Side-chain changes in a nanobody directed at a STAS/SEC14 domain-containing protein

The target was a STAS/SEC14 domain-containing protein from Cytophagales, possibly a single domain of it, with the sequence: MQLLASYPYLKLYLHEGAGRALEAQWTGVAASPVLRRATLECIELARAHGVTGWVADDRRLGPVSPVDLSWIYTYVFPLLVQGGVRRFARLEAEDPQTQRVVSRVQEIAAQKLTFELCSFNDPAEARAWACGGSLR

The starting nanobody, numbered sequentially like the target, was: QVQLQESGGGLVQPGGSLRLSCIASGRLDSDAEIGWFRQVPGKERTFVSGIFLDDGDPYYVNSVKGRFTISRDRAKNTVYLQMNSLKPEDTAVYYCAAIDFEQAYRYWGQGTQVTVSS

Predicted structure:
Amino acid sequence: MQLLASYPYLKLYLHEGAGRALEAQWTGVAASPVLRRATLECIELARAHGVTGWVADDRRLGPVSPVDLSWIYTYVFPLLVQGGVRRFARLEAEDPQTQRVVSRVQEIAAQKLTFELCSFNDPAEARAWACGGSLR
Amino acid sequence: QVQLQESGGGLVQPGGSLRLSCIASGRLDSDAEIGWFRQVPGKERTFVSGIFLDDGDPYYVNSVKGRFTISRDRAKNTVYLQMNSLKPEDTAVYYCAAIDFEQAYRYWGQGTQVTVSS
């Protein structure tokens, strides 16, 4: 587990297993311009490290506007798939409202994306699966 | 084509209440969302609250939870933002917006001024 970048609201980690996964660990909510720039930087790092898996650690994520979520799903996630990401692991938000909004937008967006998406409670399971491991 | 029209802004004292209305005309997909944004001069628009049109599931930013309530009247094709316990920091132009995830976010109203002042 290697720390690649650290912001007040987000830490980015690289995980190694059968493949590689980039983990976005949210520790707050960023204003829209900052959030959008951070997700584009995640794309660049994912490509630079040849990742095929993604871990979205949303456990401490605060409320995100549906405009920003729609932008991420419309523009960022297709770039991840284009770059080779095939597994998307999510650690669900602890805030119930944030969990519902993210899950709702995810359900809509999953109809248009070609990656496997799984939700996890255990970070170790999420990371192992995103790196190419098996579900037990 | 969708058009949105806001109303209900005005001047109120701190602790007061206002109800904003957003009337939508035109066709929105069932998975669309209507939301409220606000803008203070010199800053970007910021999200306040939204509601999914298919099941009426509301959501809020932390600074307005417990004070603001978003709701809809399906028969009137109208979304409301009830704003209670208003504070001077709520002073802004409030915009209604519609998100259509099939066609990306497209439609904004013209805005309504809310001023909270003694």
């Amino acid at each position: 587990m290697q720390l690649l970048a650290s912001y007040p609201y987000l830490k980015l980690y690289l995980h190694e297993g059968a493949g590689r996964a980039l983990e976005a660990q949210w520790t707050g909510v960023a204003a829209s311009p900052v959030l959008r720039r951070a997700t584009l930087e995640c794309i660049e790092l994912a490509r630079a490290h040849g990742v095929t898996g993604w871990v979205a650690d949303d456990r401490r994520l605060g409320p995100v506007s549906p405009v920003d979520l729609s932008w991420i799903y419309t523009y960022v996630f297709p770039l991840l798939v284009q770059g080779g990401v095939r597994r998307f692991a999510r650690l669900e938000a602890e805030d119930p409202q944030t969990q519902r909004v993210v899950s709702r937008v995810q359900e809509i967006a999953a109809q248009k994306l070609t990656f496997e998406l799984c939700s996890f409670n255990d970070p170790a399971e999420a990371r192992a699966w995103a790196c190419g491991g098996s579900l037990r | 084509q969708v058009q949105l029209q806001e109303s209900g802004g005005g001047l109120v004292q701190p602790g007061g209440s206002l109800r904003l209305s957003c009337i939508a005309s035109g066709r929105l997909d069932s998975d669309a969302e209507i939301g409220w944004f606000r803008q203070v001069p010199g800053k970007e628009r910021t999200f306040v609250s939204g509601i999914f049109l298919d099941d009426g599931d509301p959501y809020y930013v932390n600074s307005v939870k417990g004070r603001f309530t978003i709701s809809r009247d399906r028969a009137k094709n109208t979304v409301y933002l009830q704003m209670n316990s208003l504070k001077p920091e709520d002073t802004a132009v409030y915009y209604c917006a519609a998100i259509d995830f099939e066609q990306a976010y497209r439609y904004w109203g013209q805005g309504t001024q809310v001023t909270v002042s003694s």

All structures and outcomes described here were computed predictions, and none was measured in a laboratory.

The Ala32Asp/Ile99Val/Glu102Pro mutant was predicted to lose affinity relative to the starting design. Ala32, in CDR1, had made no stable contact, whereas in CDR3 Ile99 had rested against the target's Pro66 and Val67, and Glu102 had formed a salt bridge with its Lys112. The mutant could not be placed reliably, and the loss could not be assigned to any one mutation.

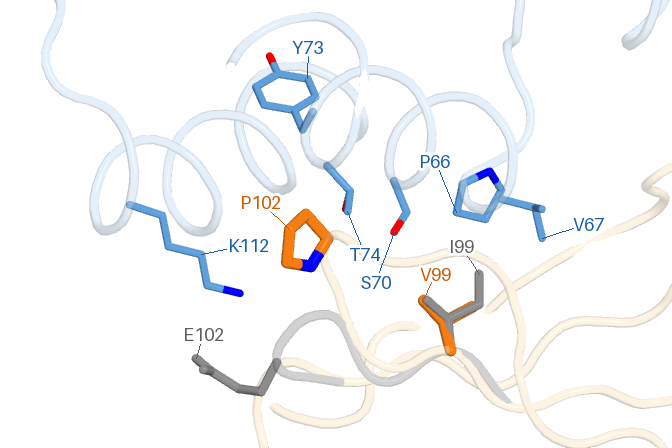
Glu102Pro and Ile99Val overlaid on the earlier pose near target Pro66, Val67 and Lys112, with old side chains gray, new ones orange and target residues blue. Only one of the repeated predictions is pictured each time, with dashes for its possible hydrogen bonds; the text follows the consensus of the predictions, so the two can differ.

According to the prediction, Asp55Ser/Asp57Phe/Tyr59Leu made the binder much worse at holding the target, and no dependable pose emerged. In CDR2, Asp55 and Asp57 had paired with the target's Arg104 and Arg100, respectively, while Tyr59 had lain against its Pro66, Gln97 and Val101. Removing negative charge opposite the arginines was a plausible cause, although the loss of the aromatic ring may also have mattered.

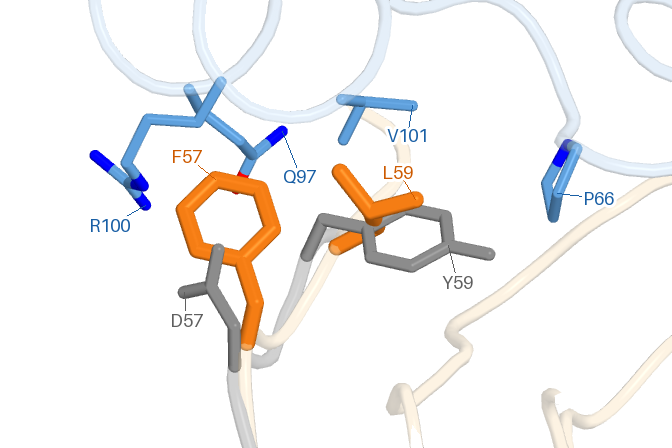
Tyr59Leu and Asp57Phe overlaid on the earlier pose near target Pro66, Gln97, Arg100 and Val101.

With Tyr59His alone, the binder was expected to bind far more readily. The smaller ring kept the contacts with target Gln97 and Val101 but left Pro66, which was now met by the binder's framework residue Phe37. Binder Glu102 also gained a backbone hydrogen bond to target Lys112. These modest shifts did not readily explain so large a gain. The mutant became the running best.

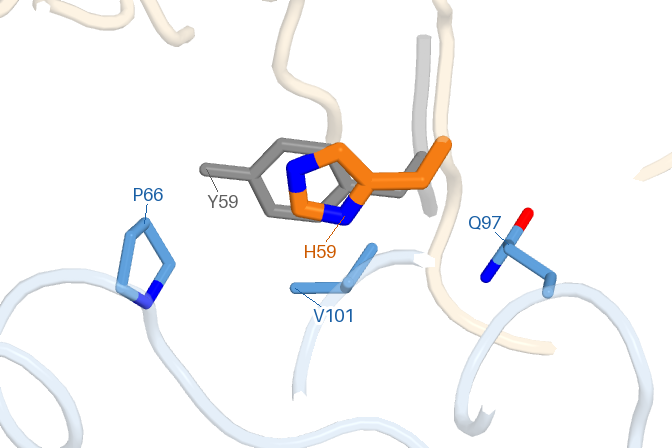
Tyr59His beside target Pro66, Gln97 and Val101.

The Pro58His/His59Leu/Glu102Trp mutant was predicted to lose much of that affinity and had no reliable pose. Pro58, in CDR2, had only grazed target Gln97 and Arg100, but His59 had packed against Gln97 and Val101, and Glu102 had engaged Lys112. Leucine at position 59 had again accompanied a large loss, though the freed backbone at 58 or the bulky tryptophan could equally have been responsible.

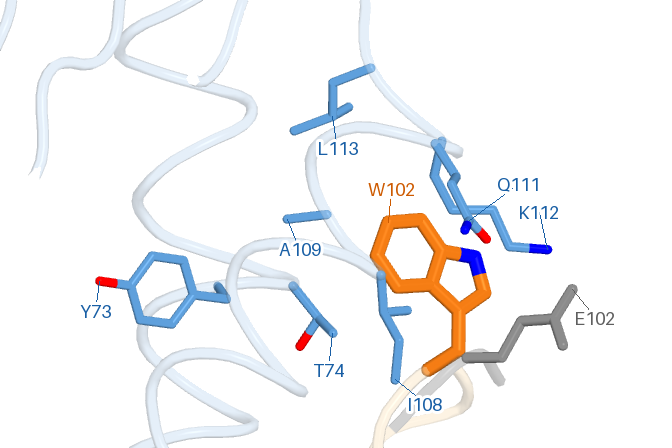
Glu102Trp among target residues including Thr74, Ile108 and Lys112.

In the model, Phe52Ser left the binder far less able to hold the target. The CDR2 phenylalanine had lain against target Val101 and Arg104, and without it no convincing complex was found. Because this mutation came alone, it suggested a need for a large nonpolar surface here, which a small, polar serine could not supply.

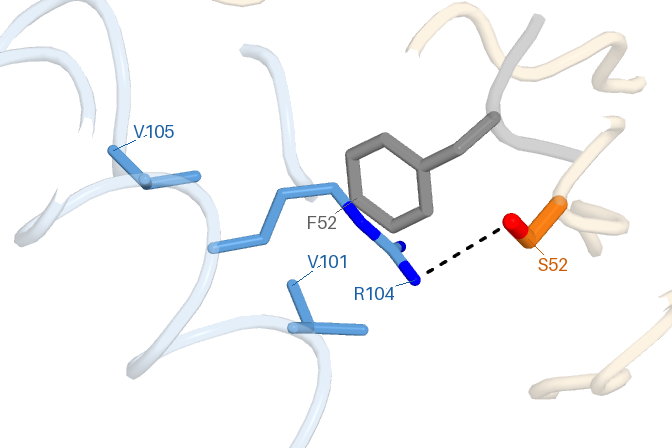
Phe52Ser facing target Val101, Arg104 and Val105.

Carrying Phe52Tyr/Asp54Glu/Asp57Tyr, the binder was expected to bind much less readily, again without a settled pose. Besides adding a hydroxyl to the ring at 52, these mutations lengthened Asp54, which had paired with target Arg104, and removed the charge of Asp57, which had reached both Arg100 and Arg104. The acidic patch of CDR2 may have been disrupted, but the individual effects were not separable.

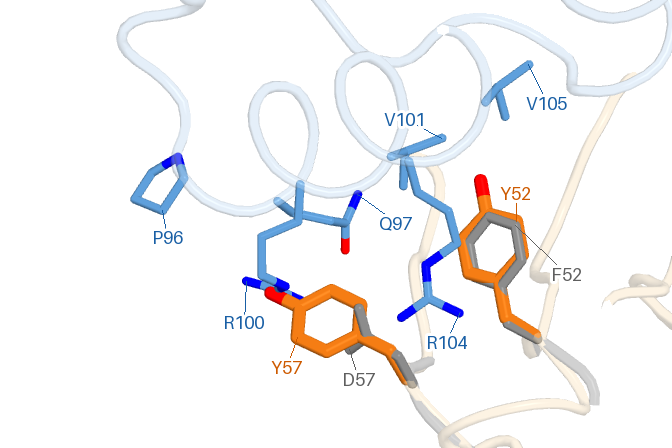
Phe52Tyr and Asp57Tyr overlaid on the earlier pose near target Arg100, Val101 and Arg104.

The single mutant Glu102Pro showed a large drop in predicted affinity. Position 102 exchanged its contacts with target Lys112 for backbone hydrogen bonds to Ser70 and Thr74. Binder His59 and Tyr105 gained packing on target Pro66 and Val67, but binder Phe37 and Ile99 lost Pro66, and Phe52 lost Val101. Proline restricts the backbone, so it may have reshaped CDR3 at a cost that the new contacts did not repay.

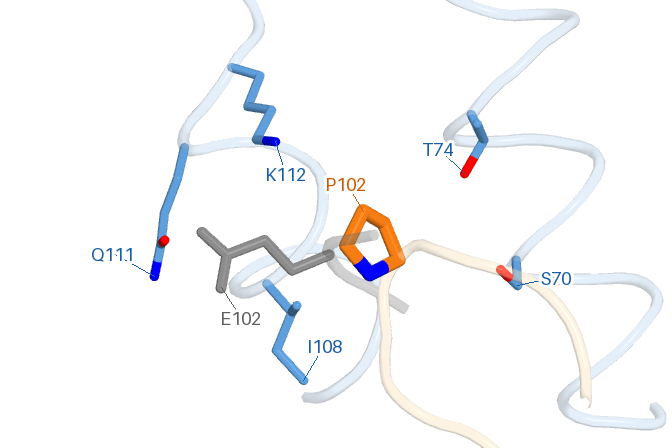
Glu102Pro near target Ser70, Thr74 and Lys112.

By the prediction, Glu33Phe/Phe101Leu/Arg106Glu made the binder better at holding the target. In CDR1, Phe33 kept the contact with target Pro66, offering a more suitably nonpolar surface. In CDR3, Leu101 retained target Val105 and Ile108 but gave up Pro66 and Ser70, while Glu106 stayed against Val67 and added a salt bridge to Arg36. Framework residues Glu44 and Arg45 also reached target Ala31 and Ser32, although some packing on Pro66 and Val101 was lost elsewhere. The charge reversal was an attractive explanation, but it was not isolated. All three mutations were carried forward.

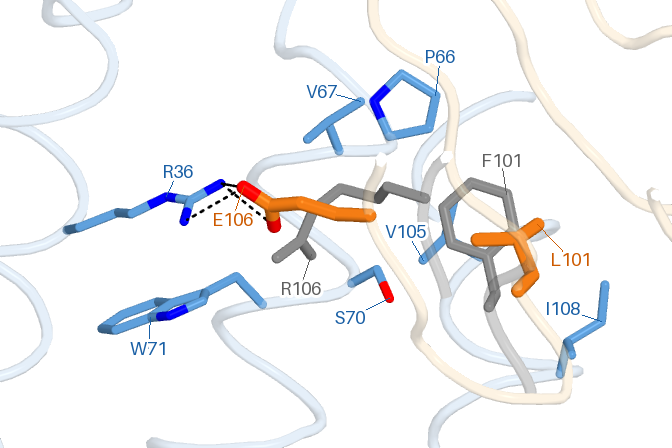
Phe101Leu and Arg106Glu with target Arg36, Val67, Val105 and Ile108.

Ala104Gly left the modelled binding essentially as before. This CDR3 alanine had packed against target Thr74, whereas glycine only brushed Ser70 and Thr74. The methyl group therefore seemed to contribute little, and the running best was unchanged.

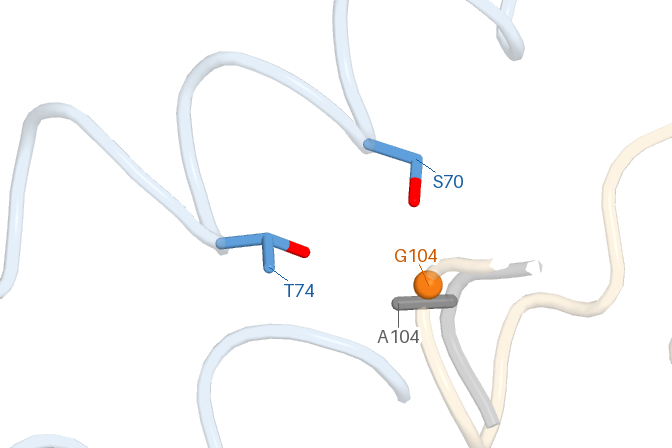
Ala104Gly beside target Ser70 and Thr74.

The Phe52Gln/Pro58Ile/Ile99Ser mutant was predicted to lose affinity heavily and could not be positioned with confidence. Phe52 had covered target Pro66 and Arg104, and Ile99 had touched Pro66, Val67 and Ser70, while Pro58 was peripheral. Polar replacements at these largely nonpolar contacts probably did harm, consistent with Phe52Ser, although no mutation could be singled out.

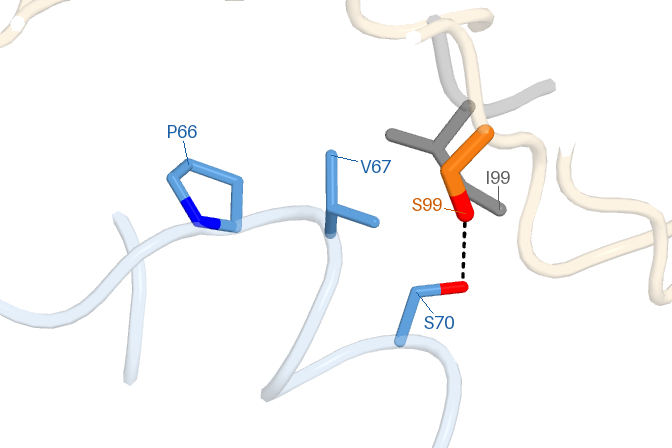
Ile99Ser near target Pro66, Val67 and Ser70.

According to the prediction, the reversion His59Tyr made the binder no better or worse at holding the target, and it was not retained. Histidine had by now been packing against target Pro63, Gln97 and Val101, with hydrogen bonds to Gln97 and the Val64 backbone. Tyrosine lost the bond to Gln97 but added packing on Val64 and Pro66. The earlier advantage of histidine thus appeared to depend on the surrounding sequence.

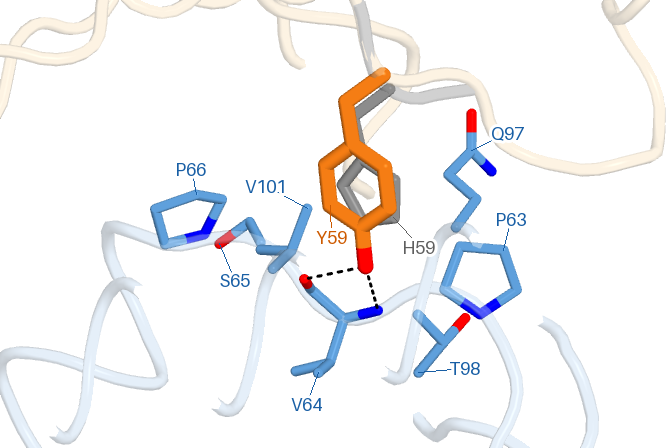
His59Tyr among target Pro63, Val64, Pro66, Gln97 and Val101.

With Asp54Tyr/Ala104Gly/Glu106Arg, the binder was expected to bind far less readily, and its pose was uncertain. The mutations removed the acids paired with target Arg104 and Arg36, along with the methyl against Thr74. Since Ala104Gly had been tolerated alone, suspicion fell on the bulky tyrosine and on the return of a positive charge opposite Arg36.

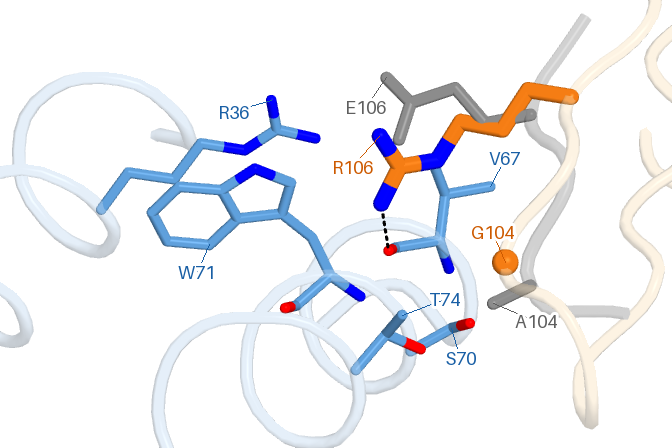
Glu106Arg and Ala104Gly near target Arg36, Val67 and Thr74.

The His59Phe mutant kept the predicted affinity of the running best without displacing it. Phenylalanine lacked the hydrogen bonds of histidine, yet packed against target Pro63, Val64, Pro66, Gln97 and Val101. As with tyrosine, binder Phe52 gained contact with Val101, and Asp57 with Arg104. An aromatic ring appeared sufficient at position 59, perhaps because wider packing offset the missing bonds.

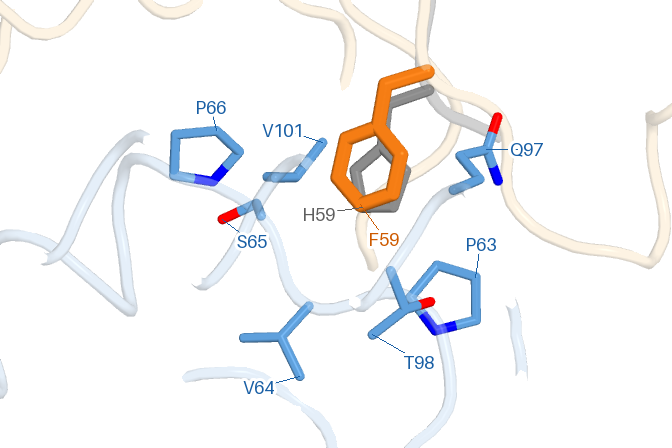
His59Phe among target Pro63, Val64, Pro66, Gln97 and Val101.

In the model, Phe52Thr/Ile99Phe/Glu106Leu made the binder much worse at holding the target, leaving no trustworthy pose. It removed the ring against target Pro66 and Arg104, enlarged the side chain beside Val67, and abolished the salt bridge to Arg36. The change at 52 echoed earlier losses, but crowding at 99 or the missing charge could have contributed.

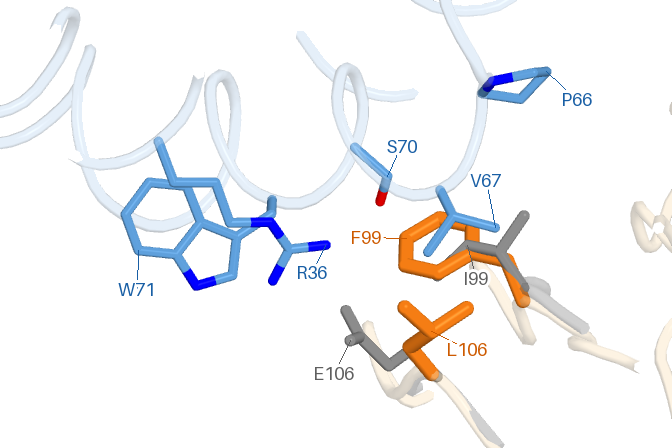
Ile99Phe and Glu106Leu overlaid on the earlier pose near target Arg36, Pro66 and Val67.

Bearing only Glu106Asn, the binder was expected to bind less readily. The shorter, neutral side chain kept neither the salt bridge to target Arg36 nor the packing on Val67, and the pose shifted. Binder His59 and Leu101 gained contact with target Pro66, while binder Asp31, Phe37 and Glu44 lost Ile108, Ser65 and Ala31, respectively. The glutamate therefore seemed to help fix the orientation, through its charge, its length or both.

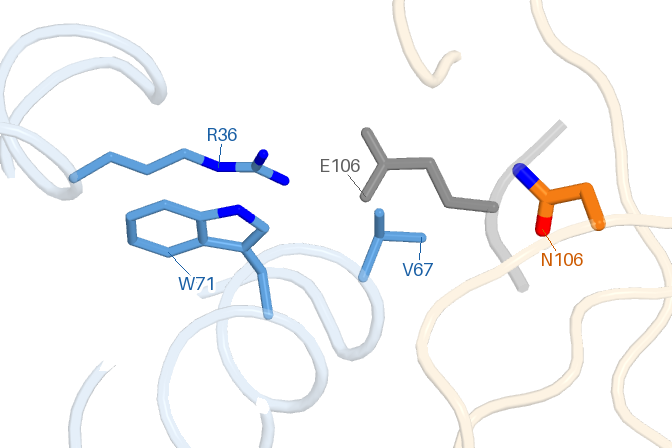
Glu106Asn near target Arg36, Val67 and Trp71.

The His59Tyr/Ile99Val/Asp100Asn mutant was predicted to gain affinity. Tyr59 again spread across target Pro63, Val64, Pro66, Gln97 and Val101. The smaller Val99 kept only Val67, and Asn100 lightly touched Ser70, where the aspartate had made no stable contact. Binder Phe52 gained target Val101 and Val105, and Asp57 regained Arg104. Because His59Tyr alone had been neutral, the gain probably required one or both CDR3 mutations, though their contacts did not show why. This mutant became the running best.

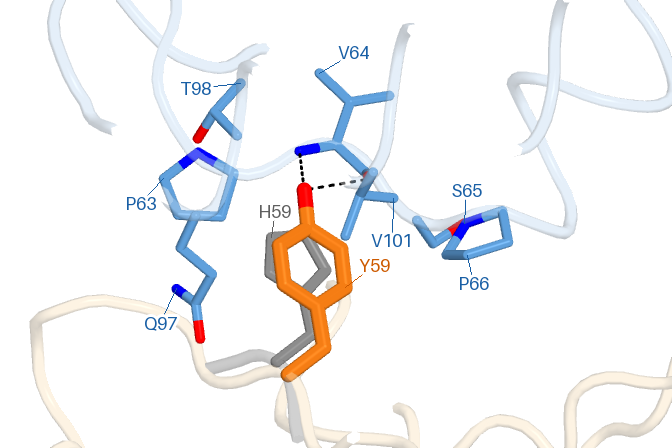
His59Tyr with target Pro63, Val64, Pro66, Gln97 and Val101.

By the prediction, Asp54Asn neither strengthened nor weakened the binder's hold, and it was not kept. The salt bridge to target Arg104 became a hydrogen bond from a side chain of similar size. Charge at this position seemed dispensable, perhaps because binder Asp55 and Asp57 remained to balance the arginine.

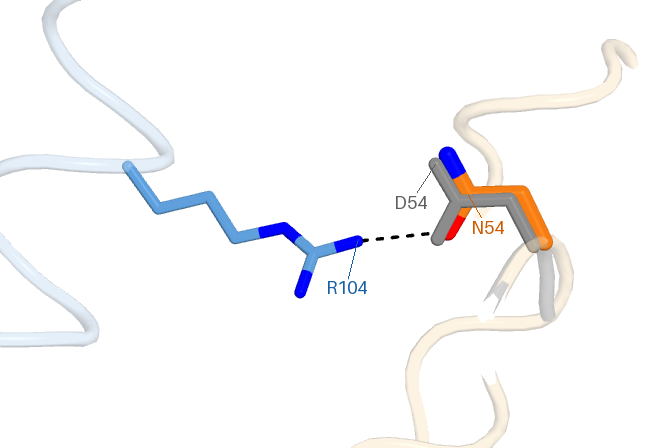
Asp54Asn facing target Arg104.

With Glu102Leu/Gln103Thr/Ala104Asn in CDR3, the binder was expected to bind as before. Leu102 packed against target Ile108, which the glutamate had only skimmed, and Thr103 lost the faint contacts with Thr74 and Tyr75. Asn104 added hydrogen bonds to target Ser70 and Thr74. Meanwhile, binder Asp54 lost its salt bridge to Arg104, and Leu101 lost Pro66 and its backbone bond to Ser70. Gains and losses may have cancelled, and the running best stood.

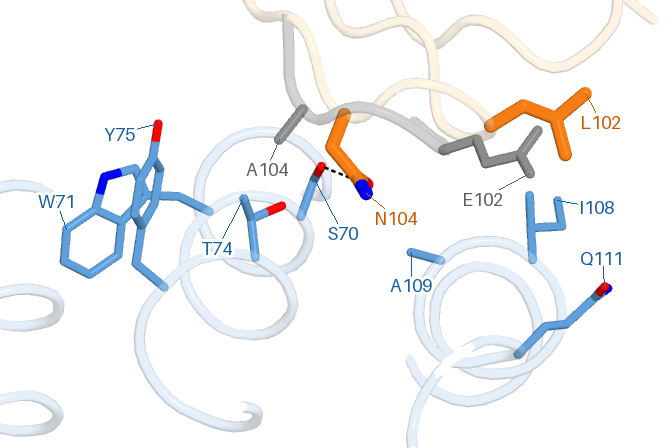
Ala104Asn and Glu102Leu near target Ser70, Thr74 and Ile108.

The best design overall was thus the one reached with His59Tyr/Ile99Val/Asp100Asn. It differed from the start by Glu33Phe/Ile99Val/Asp100Asn/Phe101Leu/Arg106Glu, position 59 having returned to tyrosine. It was predicted to bind far better than the start, with a confidently modelled interface, and its sequence was: QVQLQESGGGLVQPGGSLRLSCIASGRLDSDAFIGWFRQVPGKERTFVSGIFLDDGDPYYVNSVKGRFTISRDRAKNTVYLQMNSLKPEDTAVYYCAAVNLEQAYEYWGQGTQVTVSS

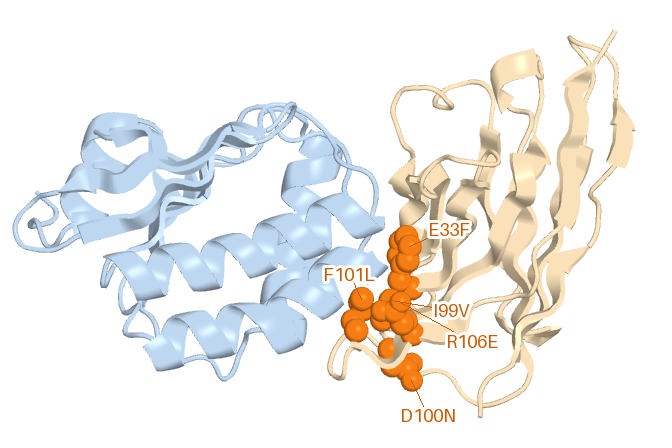
The whole final complex, with the target pale blue, the binder pale orange and side chains that differ from the start as orange spheres.

Taken together, the predictions favored nonpolar cover for the target's Pro66, Val67, Val101, Val105 and Ile108. On the binder, this meant phenylalanine at 52 and an aromatic ring at 59, where histidine, tyrosine and phenylalanine were comparable in the later background. Phe33, Val99 and Leu101 completed this surface, supported by framework Phe37 and Phe47, although their separate contributions were not established. Around it, the predictions favored acids facing the target's arginines: Glu106 for Arg36, and Asp55 and Asp57 for Arg104 and Arg100, the aspartates having been changed only in combination. Position 54 accepted a neutral amide, and positions 102 to 104 tolerated several substitutions. The clearest changes to avoid were a small polar residue at 52, proline at 102 and a short neutral residue at 106. Leucine at 59 and aromatic replacements of the CDR2 aspartates were also suspect, having appeared only in combinations predicted to bind much more weakly.